What makes a better nanobody against an arthropod PH domain-containing protein

Target sequence: MAIEAMEGPLCKWTNVMKGWQYRWFVLDDNAGLLSYYTSKEKMIKGDRRGCVRLKGAVIGIDDEDDSTFTITVDGKMFHFQVECQLSLNS

Starting nanobody (VHH): QVQLQESGGGLVQAGGSLRLSCTVSGRTYRASPMGWFRQAAGKGREFVAAMFGGGVWIYHTDSVKGRFTISKDSAKNTMYLQMNSLKPEDTAVYYCAHRRLPLIYTREEEYDNWGQGTQVTVSS

The site on this PH domain-containing protein combines strand residues, including Glu7 to Leu10, Phe25, Leu27, Ile59 and Phe69, with loops bearing Met6, Ile61, Val82 and the acidic Glu4, Asp29, Asp63, Asp66 and Glu83. Numbering runs sequentially along each chain, not by an antibody scheme. All structures and effects on binding here are computed, not measured.

Each round makes substitutions in the binder and compares the result with the running best, initially the starting nanobody.

1. Q: Binder Tyr29 in CDR1 lies against target Ile61, Asp63 and Asp66, hydrogen-bonding to Asp63, while Leu101 in CDR3 contacts target Ile59. Would p.Tyr29Arg with p.Leu101Thr be considered affinity-maturing?

A: No, predicted affinity stays flat, and neither is kept. Arg29 forms a salt bridge with target Asp63 and hydrogen bonds to the backbone of Asp62 and Asp65, while Thr101 nearly loses Ile59. A gain and a loss may cancel.

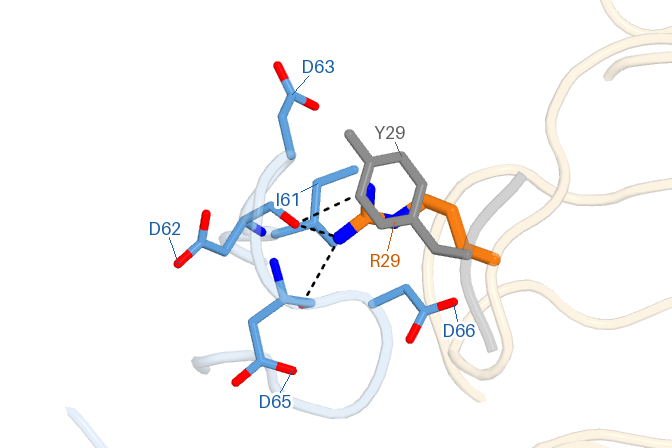
The site of p.Tyr29Arg near target Ile61, Asp62, Asp63, Asp65 and Asp66, with the old side chain gray, the new one orange and target residues blue. Each close-up shows one of several predicted models, with close polar atoms joined by dashes; the description keeps to bonds found in a majority of the models.

2. Q: In CDR3, Leu103 grazes target Leu27 and Tyr105 rests on target Asp29. How would you describe the impact of p.Leu103Glu with p.Tyr105Asn on binding?

A: Strongly negative, the prediction says. No reliable pose emerges, so the new contacts are unknown. A carboxylate may suit this partly hydrophobic, partly acidic surface poorly.

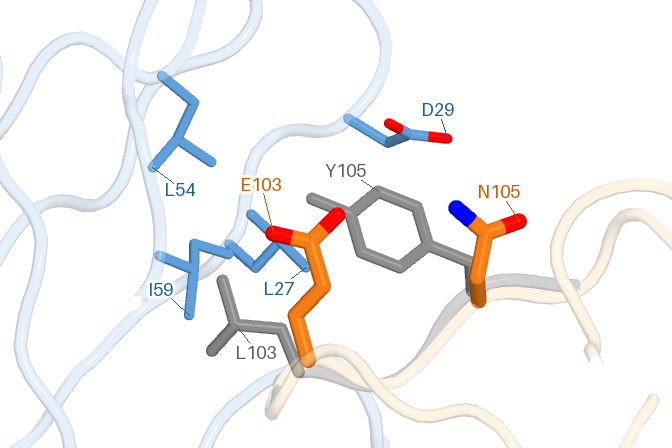
Substitutions p.Leu103Glu and p.Tyr105Asn, overlaid on the running best's pose near target Leu27, Asp29, Leu54 and Ile59.

3. Q: Tyr29 covers target Ile61, Asp63 and Asp66, and Val56 in CDR2 touches target Pro9. Does p.Tyr29Ser with p.Val56Ala render the binder less effective?

A: No, it is predicted to be more effective, and this becomes the running best. Ser29 hydrogen-bonds to the backbone of target Asp66, Ala56 still meets Pro9, and the backbone of binder Gly54 gains a hydrogen bond to target Glu83. Smaller side chains may let the loops settle, though neither substitution can be credited alone.

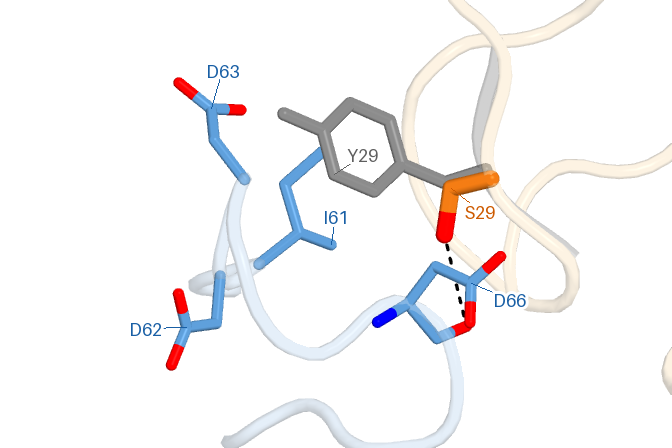
The site of p.Tyr29Ser near target Ile61, Asp62, Asp63 and Asp66.

4. Q: In the running best, Leu101 only brushes target Ile59, as Leu103 does target Leu27 and Leu34. What do p.Leu101Glu and p.Leu103Tyr do to the strength of the complex?

A: They weaken it greatly in the model, leaving no trustworthy pose. Charge beside a hydrophobic patch or the extra bulk could be responsible.

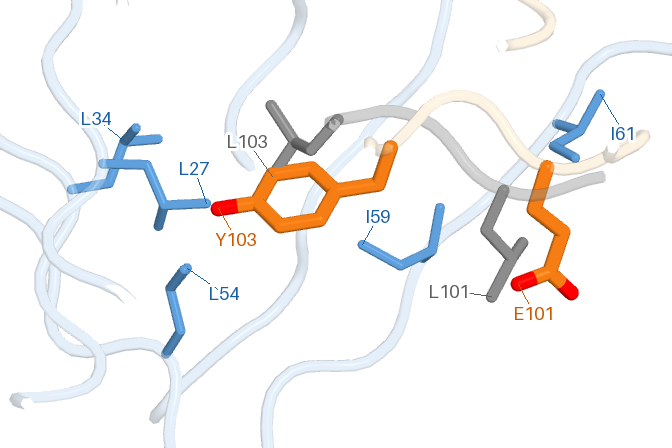
Substitutions p.Leu101Glu and p.Leu103Tyr near target Leu27, Leu34, Leu54, Ile59 and Ile61.

5. Q: Tyr59 in CDR2 hydrogen-bonds to target Glu4 and, like Ile104 in CDR3, contacts target Met6. True or false: p.Tyr59Asn with p.Ile104Tyr makes a weaker binder.

A: False; predicted binding barely shifts, and the running best stands. Asn59 keeps Met6 and bonds to the backbone of target Ala5. Tyr104 takes over target Leu27 and Asp29 from binder Tyr105, which now meets Met6. This exchange of partners may explain the tolerance.

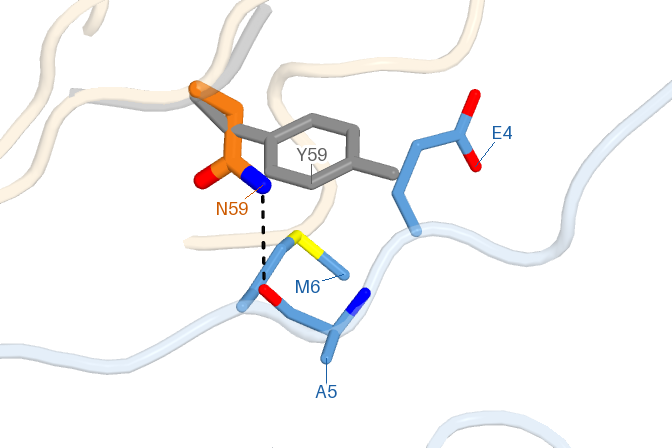
The site of p.Tyr59Asn near target Glu4, Ala5 and Met6.

6. Q: Ser29 bonds to the backbone of target Asp66, and Leu103 skims target Leu27 and Leu34. Would p.Ser29Ile with p.Leu103Val count as affinity-maturing?

A: No, predicted affinity erodes severely, and the pose becomes uncertain. Isoleucine cannot offer the acidic loop a side-chain hydrogen bond, and valine has less reach than leucine. Either could matter.

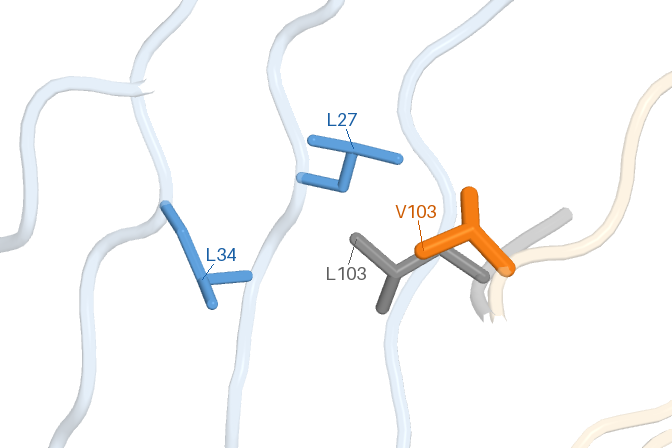
The site of p.Leu103Val near target Leu27 and Leu34.

7. Q: The backbone of Gly54 in CDR2 bonds to target Glu83, and Thr106 in CDR3 lightly touches target Glu4 and Met6. How would you describe the impact of p.Gly54Arg with p.Thr106Asn?

A: Very negative, by prediction. Arg54 forms a salt bridge with Glu83 and Asn106 only grazes Glu4. Binder Phe52, Ala56 and Pro102 lose target Phe69, Pro9 and Ile61, respectively. A side chain at position 54 may displace CDR2, costing more than the salt bridge repays.

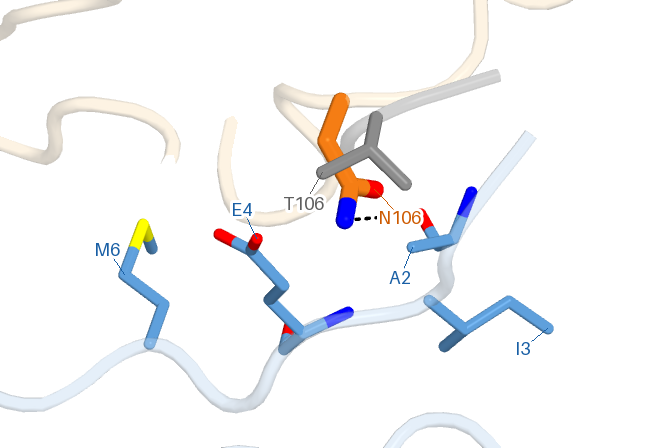
The site of p.Thr106Asn near target Ala2, Ile3, Glu4 and Met6.

8. Q: In CDR2, Phe52 sits against target Leu10, Phe69 and Val82. Trp57 covers target Met6 through Leu10 and Phe25, bonding to the backbone of Gly8 and Pro9. Does p.Phe52Leu with p.Trp57Tyr render the binder less effective?

A: Yes, far less effective in the model. Leu52 retains only Val82, and Tyr57 only Glu7 and Gly8, without the hydrogen bonds. The smaller side chains probably leave this hydrophobic surface underfilled.

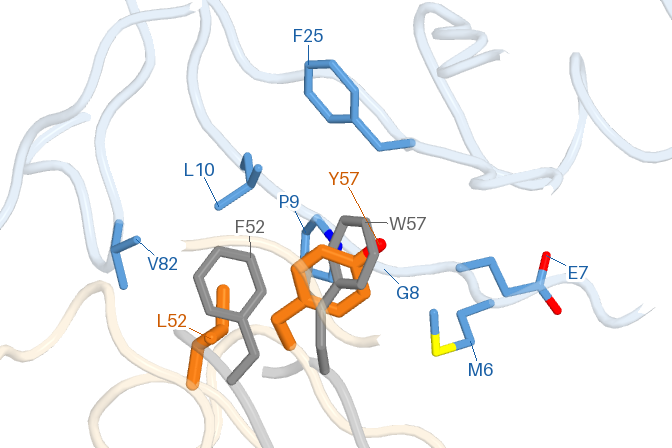
Substitutions p.Phe52Leu and p.Trp57Tyr near target Met6 through Leu10, Phe25 and Val82.

9. Q: Gly54 bonds to target Glu83, and Trp57 lies along and bonds to the target strand around Gly8 and Pro9. What do p.Gly54Leu and p.Trp57Phe do to the strength of the complex?

A: They are predicted to weaken it sharply. Leu54 keeps the bond and leans on Glu83. Phe57 preserves the packing but loses the hydrogen bonds, which suggests that the indole NH matters, although losing glycine may also hurt.

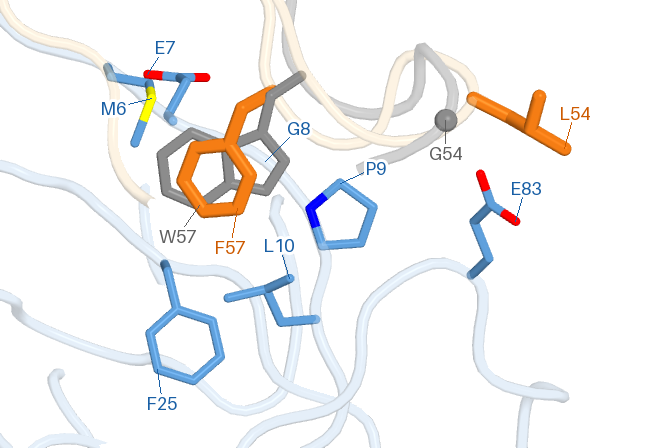
Substitutions p.Gly54Leu and p.Trp57Phe near target Met6 through Leu10, Phe25 and Glu83.

10. Q: Phe52 contacts target Leu10, Phe69 and Val82, while Thr106 just reaches target Glu4 and Met6. True or false: p.Phe52Leu with p.Thr106Phe makes a weaker binder.

A: True, much weaker by prediction. Phe106 settles on Met6, but Leu52 hardly reaches Leu10 and Val82, and binder Ala31 loses its backbone bond to target Asp66. Added contact at the edge apparently cannot replace central packing.

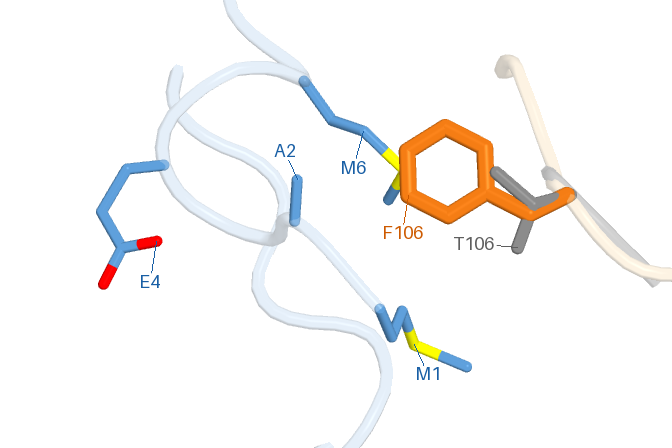
The site of p.Thr106Phe near target Met1, Ala2, Glu4 and Met6.

11. Q: Gly54 bonds to target Glu83, and Pro102 in CDR3 nestles against target Ile59, Ile61 and Phe69. Would p.Gly54Tyr with p.Pro102Val be considered affinity-maturing?

A: No, it badly erodes predicted affinity, and no dependable pose results. Glycine permits unusual backbone angles and proline restricts them, so both loops may lose their shape.

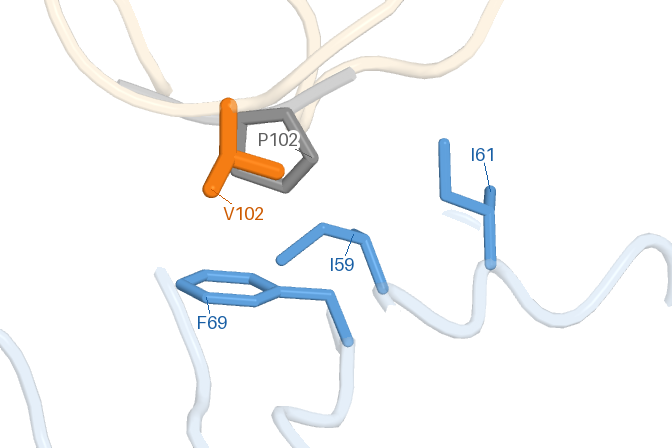
The site of p.Pro102Val near target Ile59, Ile61 and Phe69.

12. Q: Ala56 touches target Pro9, and Trp57 spans target Met6 through Leu10 and Phe25. How would you describe the impact of p.Ala56Gly with p.Trp57His?

A: Heavily negative, as computed. Gly56 almost loses Pro9. His57 keeps a backbone bond to Pro9 but gives up Met6, Glu7 and Phe25. A hydrogen-bond donor without tryptophan's breadth seems insufficient.

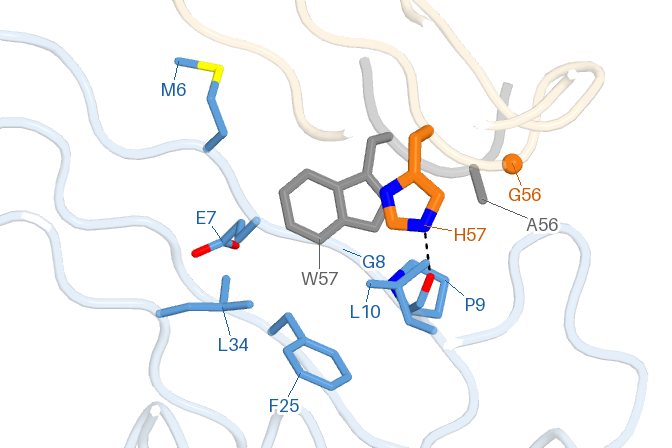
Substitutions p.Ala56Gly and p.Trp57His near target Met6 through Leu10, Phe25 and Leu34.

13. Q: Ile104 rests on target Met6, and Thr106 brushes target Glu4 and Met6. Does p.Ile104Met with p.Thr106Lys render the binder less effective?

A: Yes, it is predicted to be less effective. Met104 moves to target Leu54, and Lys106 bonds to the backbone of Glu4. Binder Tyr105 trades target Asp29 for Met6, and Ala31 loses its backbone bond to target Asp66. These losses may outweigh the gains.

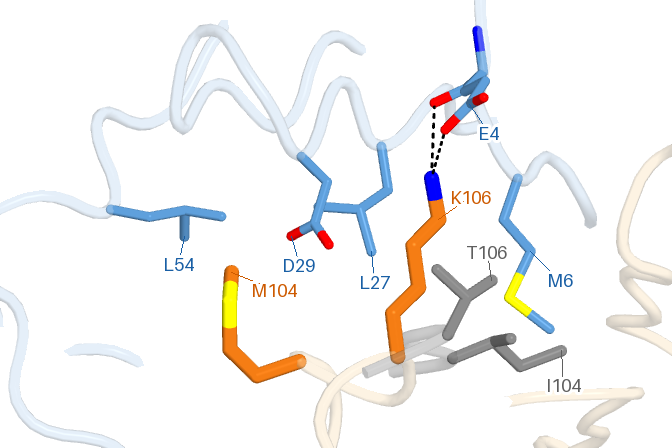
Substitutions p.Ile104Met and p.Thr106Lys near target Glu4, Met6, Leu27, Asp29 and Leu54.

14. Q: Arg30 in CDR1 forms salt bridges with target Asp66 and Glu83 and touches Ser67, while Phe52 meets target Leu10, Phe69 and Val82. What do p.Arg30Lys and p.Phe52His do to the strength of the complex?

A: They weaken the modelled complex considerably. Lys30 keeps the Glu83 salt bridge but loses the one with Asp66, and His52 scarcely contacts Leu10 and Val82. A small polar ring probably suits that hydrophobic patch poorly.

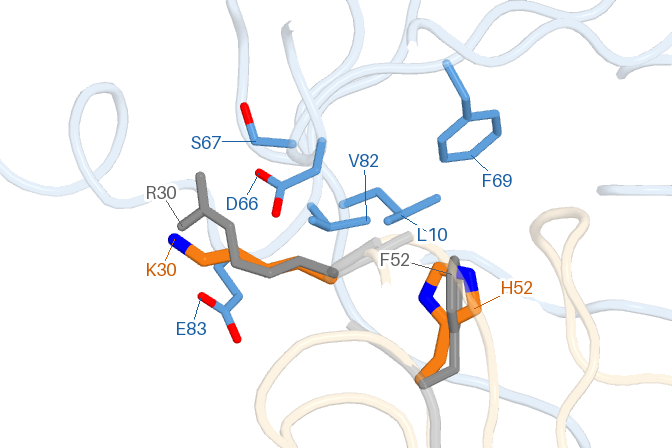
Substitutions p.Arg30Lys and p.Phe52His near target Leu10, Asp66, Ser67, Phe69, Val82 and Glu83.

15. Q: Ala56 sits against target Pro9, and Leu103 grazes target Leu27 and Leu34. True or false: p.Ala56Phe with p.Leu103Thr makes a weaker binder.

A: True, it is expected to be far weaker, with no credible pose. Phenylalanine may crowd Pro9, or threonine may be too short and polar for the target's leucines.

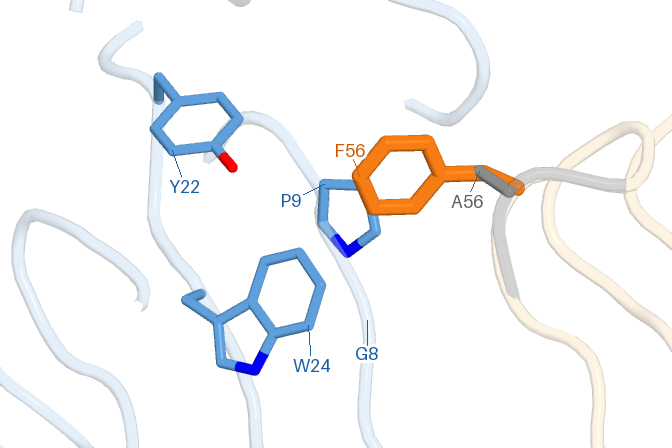
Substitution p.Ala56Phe, overlaid on the running best's pose near target Gly8, Pro9, Tyr22 and Trp24.

16. Q: Arg27 in CDR1 lightly touches target Asp63, and Pro102 contacts target Ile59, Ile61 and Phe69. Would p.Arg27Lys with p.Pro102Tyr count as affinity-maturing?

A: No, predicted affinity falls steeply, and the binder cannot be placed reliably. Lysine preserves the charge, so replacing the compact, rigid proline is the likelier cause.

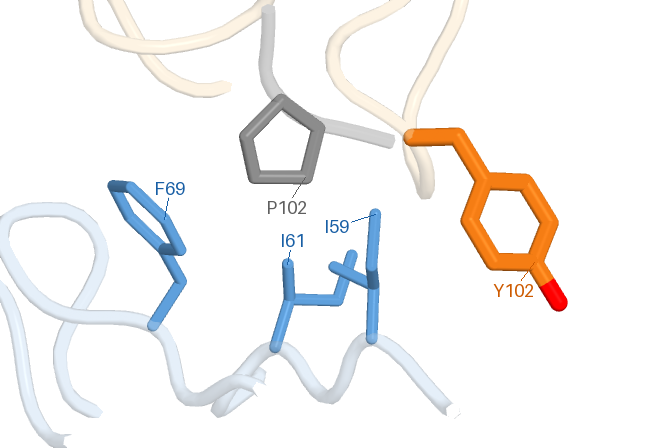
Substitution p.Pro102Tyr, overlaid on the running best's pose near target Ile59, Ile61 and Phe69.

17. Q: Arg30 pairs with target Asp66 and Glu83, and Phe52 lies on target Leu10, Phe69 and Val82. How would you describe the impact of p.Arg30Thr with p.Phe52Leu?

A: Strongly negative in the model. Thr30 bonds to the backbone of Asp66 but makes no salt bridge, and Leu52 again falls short of its patch. Lost charge pairing and lost packing may both contribute.

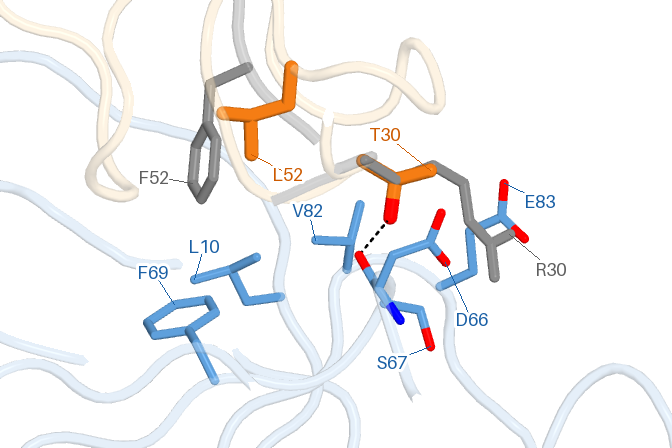
Substitutions p.Arg30Thr and p.Phe52Leu near target Leu10, Asp66, Ser67, Phe69, Val82 and Glu83.

18. Q: Gly53 in CDR2 skims target Val82 and Glu83, as Leu103 does target Leu27 and Leu34. Does p.Gly53Arg with p.Leu103Glu render the binder less effective?

A: Yes, much less effective by prediction, and the pose is unresolved. Arginine may lack room, but Glu103 also accompanies the loss of pose in round 2 and could suffice.

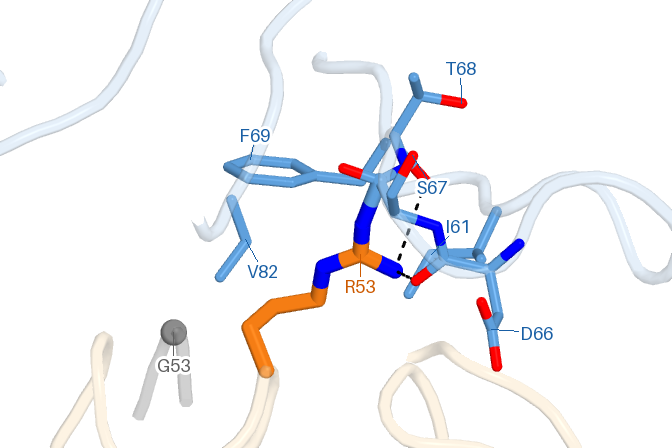
The site of p.Gly53Arg near target Ile61, Asp66, Ser67, Thr68, Phe69 and Val82.

19. Q: Ser29 bonds to the backbone of target Asp66, and Phe52 contacts target Leu10, Phe69 and Val82. What do p.Ser29Arg and p.Phe52Trp do to the strength of the complex?

A: They are predicted to strengthen it greatly, giving a new running best. Arg29 lies along target Ile61 and Asp66 and bonds to the backbone of Asp62 and Asp65. Trp52 keeps phenylalanine's partners, perhaps filling the patch more fully. Binder Ala31 gains target Val82 and Leu103 gains target Leu54, although Arg30 loses its Glu83 salt bridge. Round 1 includes Arg29 without a gain, which hints at a role for Trp52, but neither is tested alone.

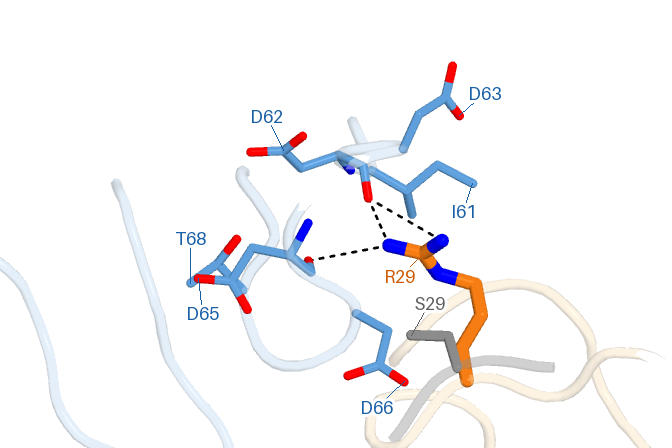
The site of p.Ser29Arg near target Ile61, Asp62, Asp63, Asp65, Asp66 and Thr68.

The overall best comes from round 19. It differs from the start by p.Tyr29Arg, p.Phe52Trp and p.Val56Ala, and is predicted to bind far better, with a confidently modelled interface.

Final sequence: QVQLQESGGGLVQAGGSLRLSCTVSGRTRRASPMGWFRQAAGKGREFVAAMWGGGAWIYHTDSVKGRFTISKDSAKNTMYLQMNSLKPEDTAVYYCAHRRLPLIYTREEEYDNWGQGTQVTVSS

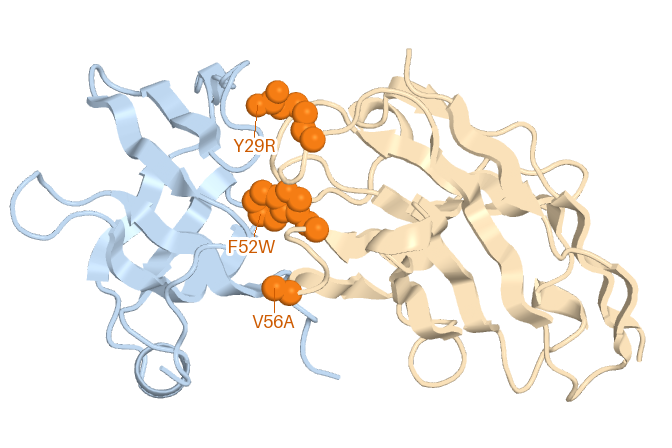
The whole final complex, with the target pale blue, the binder pale orange and side chains that differ from the start as orange spheres.

What does this target want from a binder? Since substitutions come in pairs, each preference is an inference. In CDR2, the predictions favor tryptophan at position 52, against target Leu10, Phe69 and Val82, and at position 57, where it combines broad packing with hydrogen bonding to the target backbone. Nearby they favor glycine at 53 and 54 and a small side chain such as alanine at 56.

In CDR1, they favor arginine at 29 and 30, supplying hydrogen bonds and positive charge to the target's acidic loop around Asp66. In CDR3, they favor Pro102 against target Ile59, Ile61 and Phe69, and Leu103 beside it, since every variant replacing either lacks a reliable pose. Binder Arg107, never varied, forms a salt bridge with target Asp29, and binder positions 59 and 104 appear more flexible in what they accept.

The predictions disfavor shrinking the aromatics at binder positions 52 and 57, adding bulk at 53, 54 or 56, replacing Arg30, and putting glutamate at 101 or 103.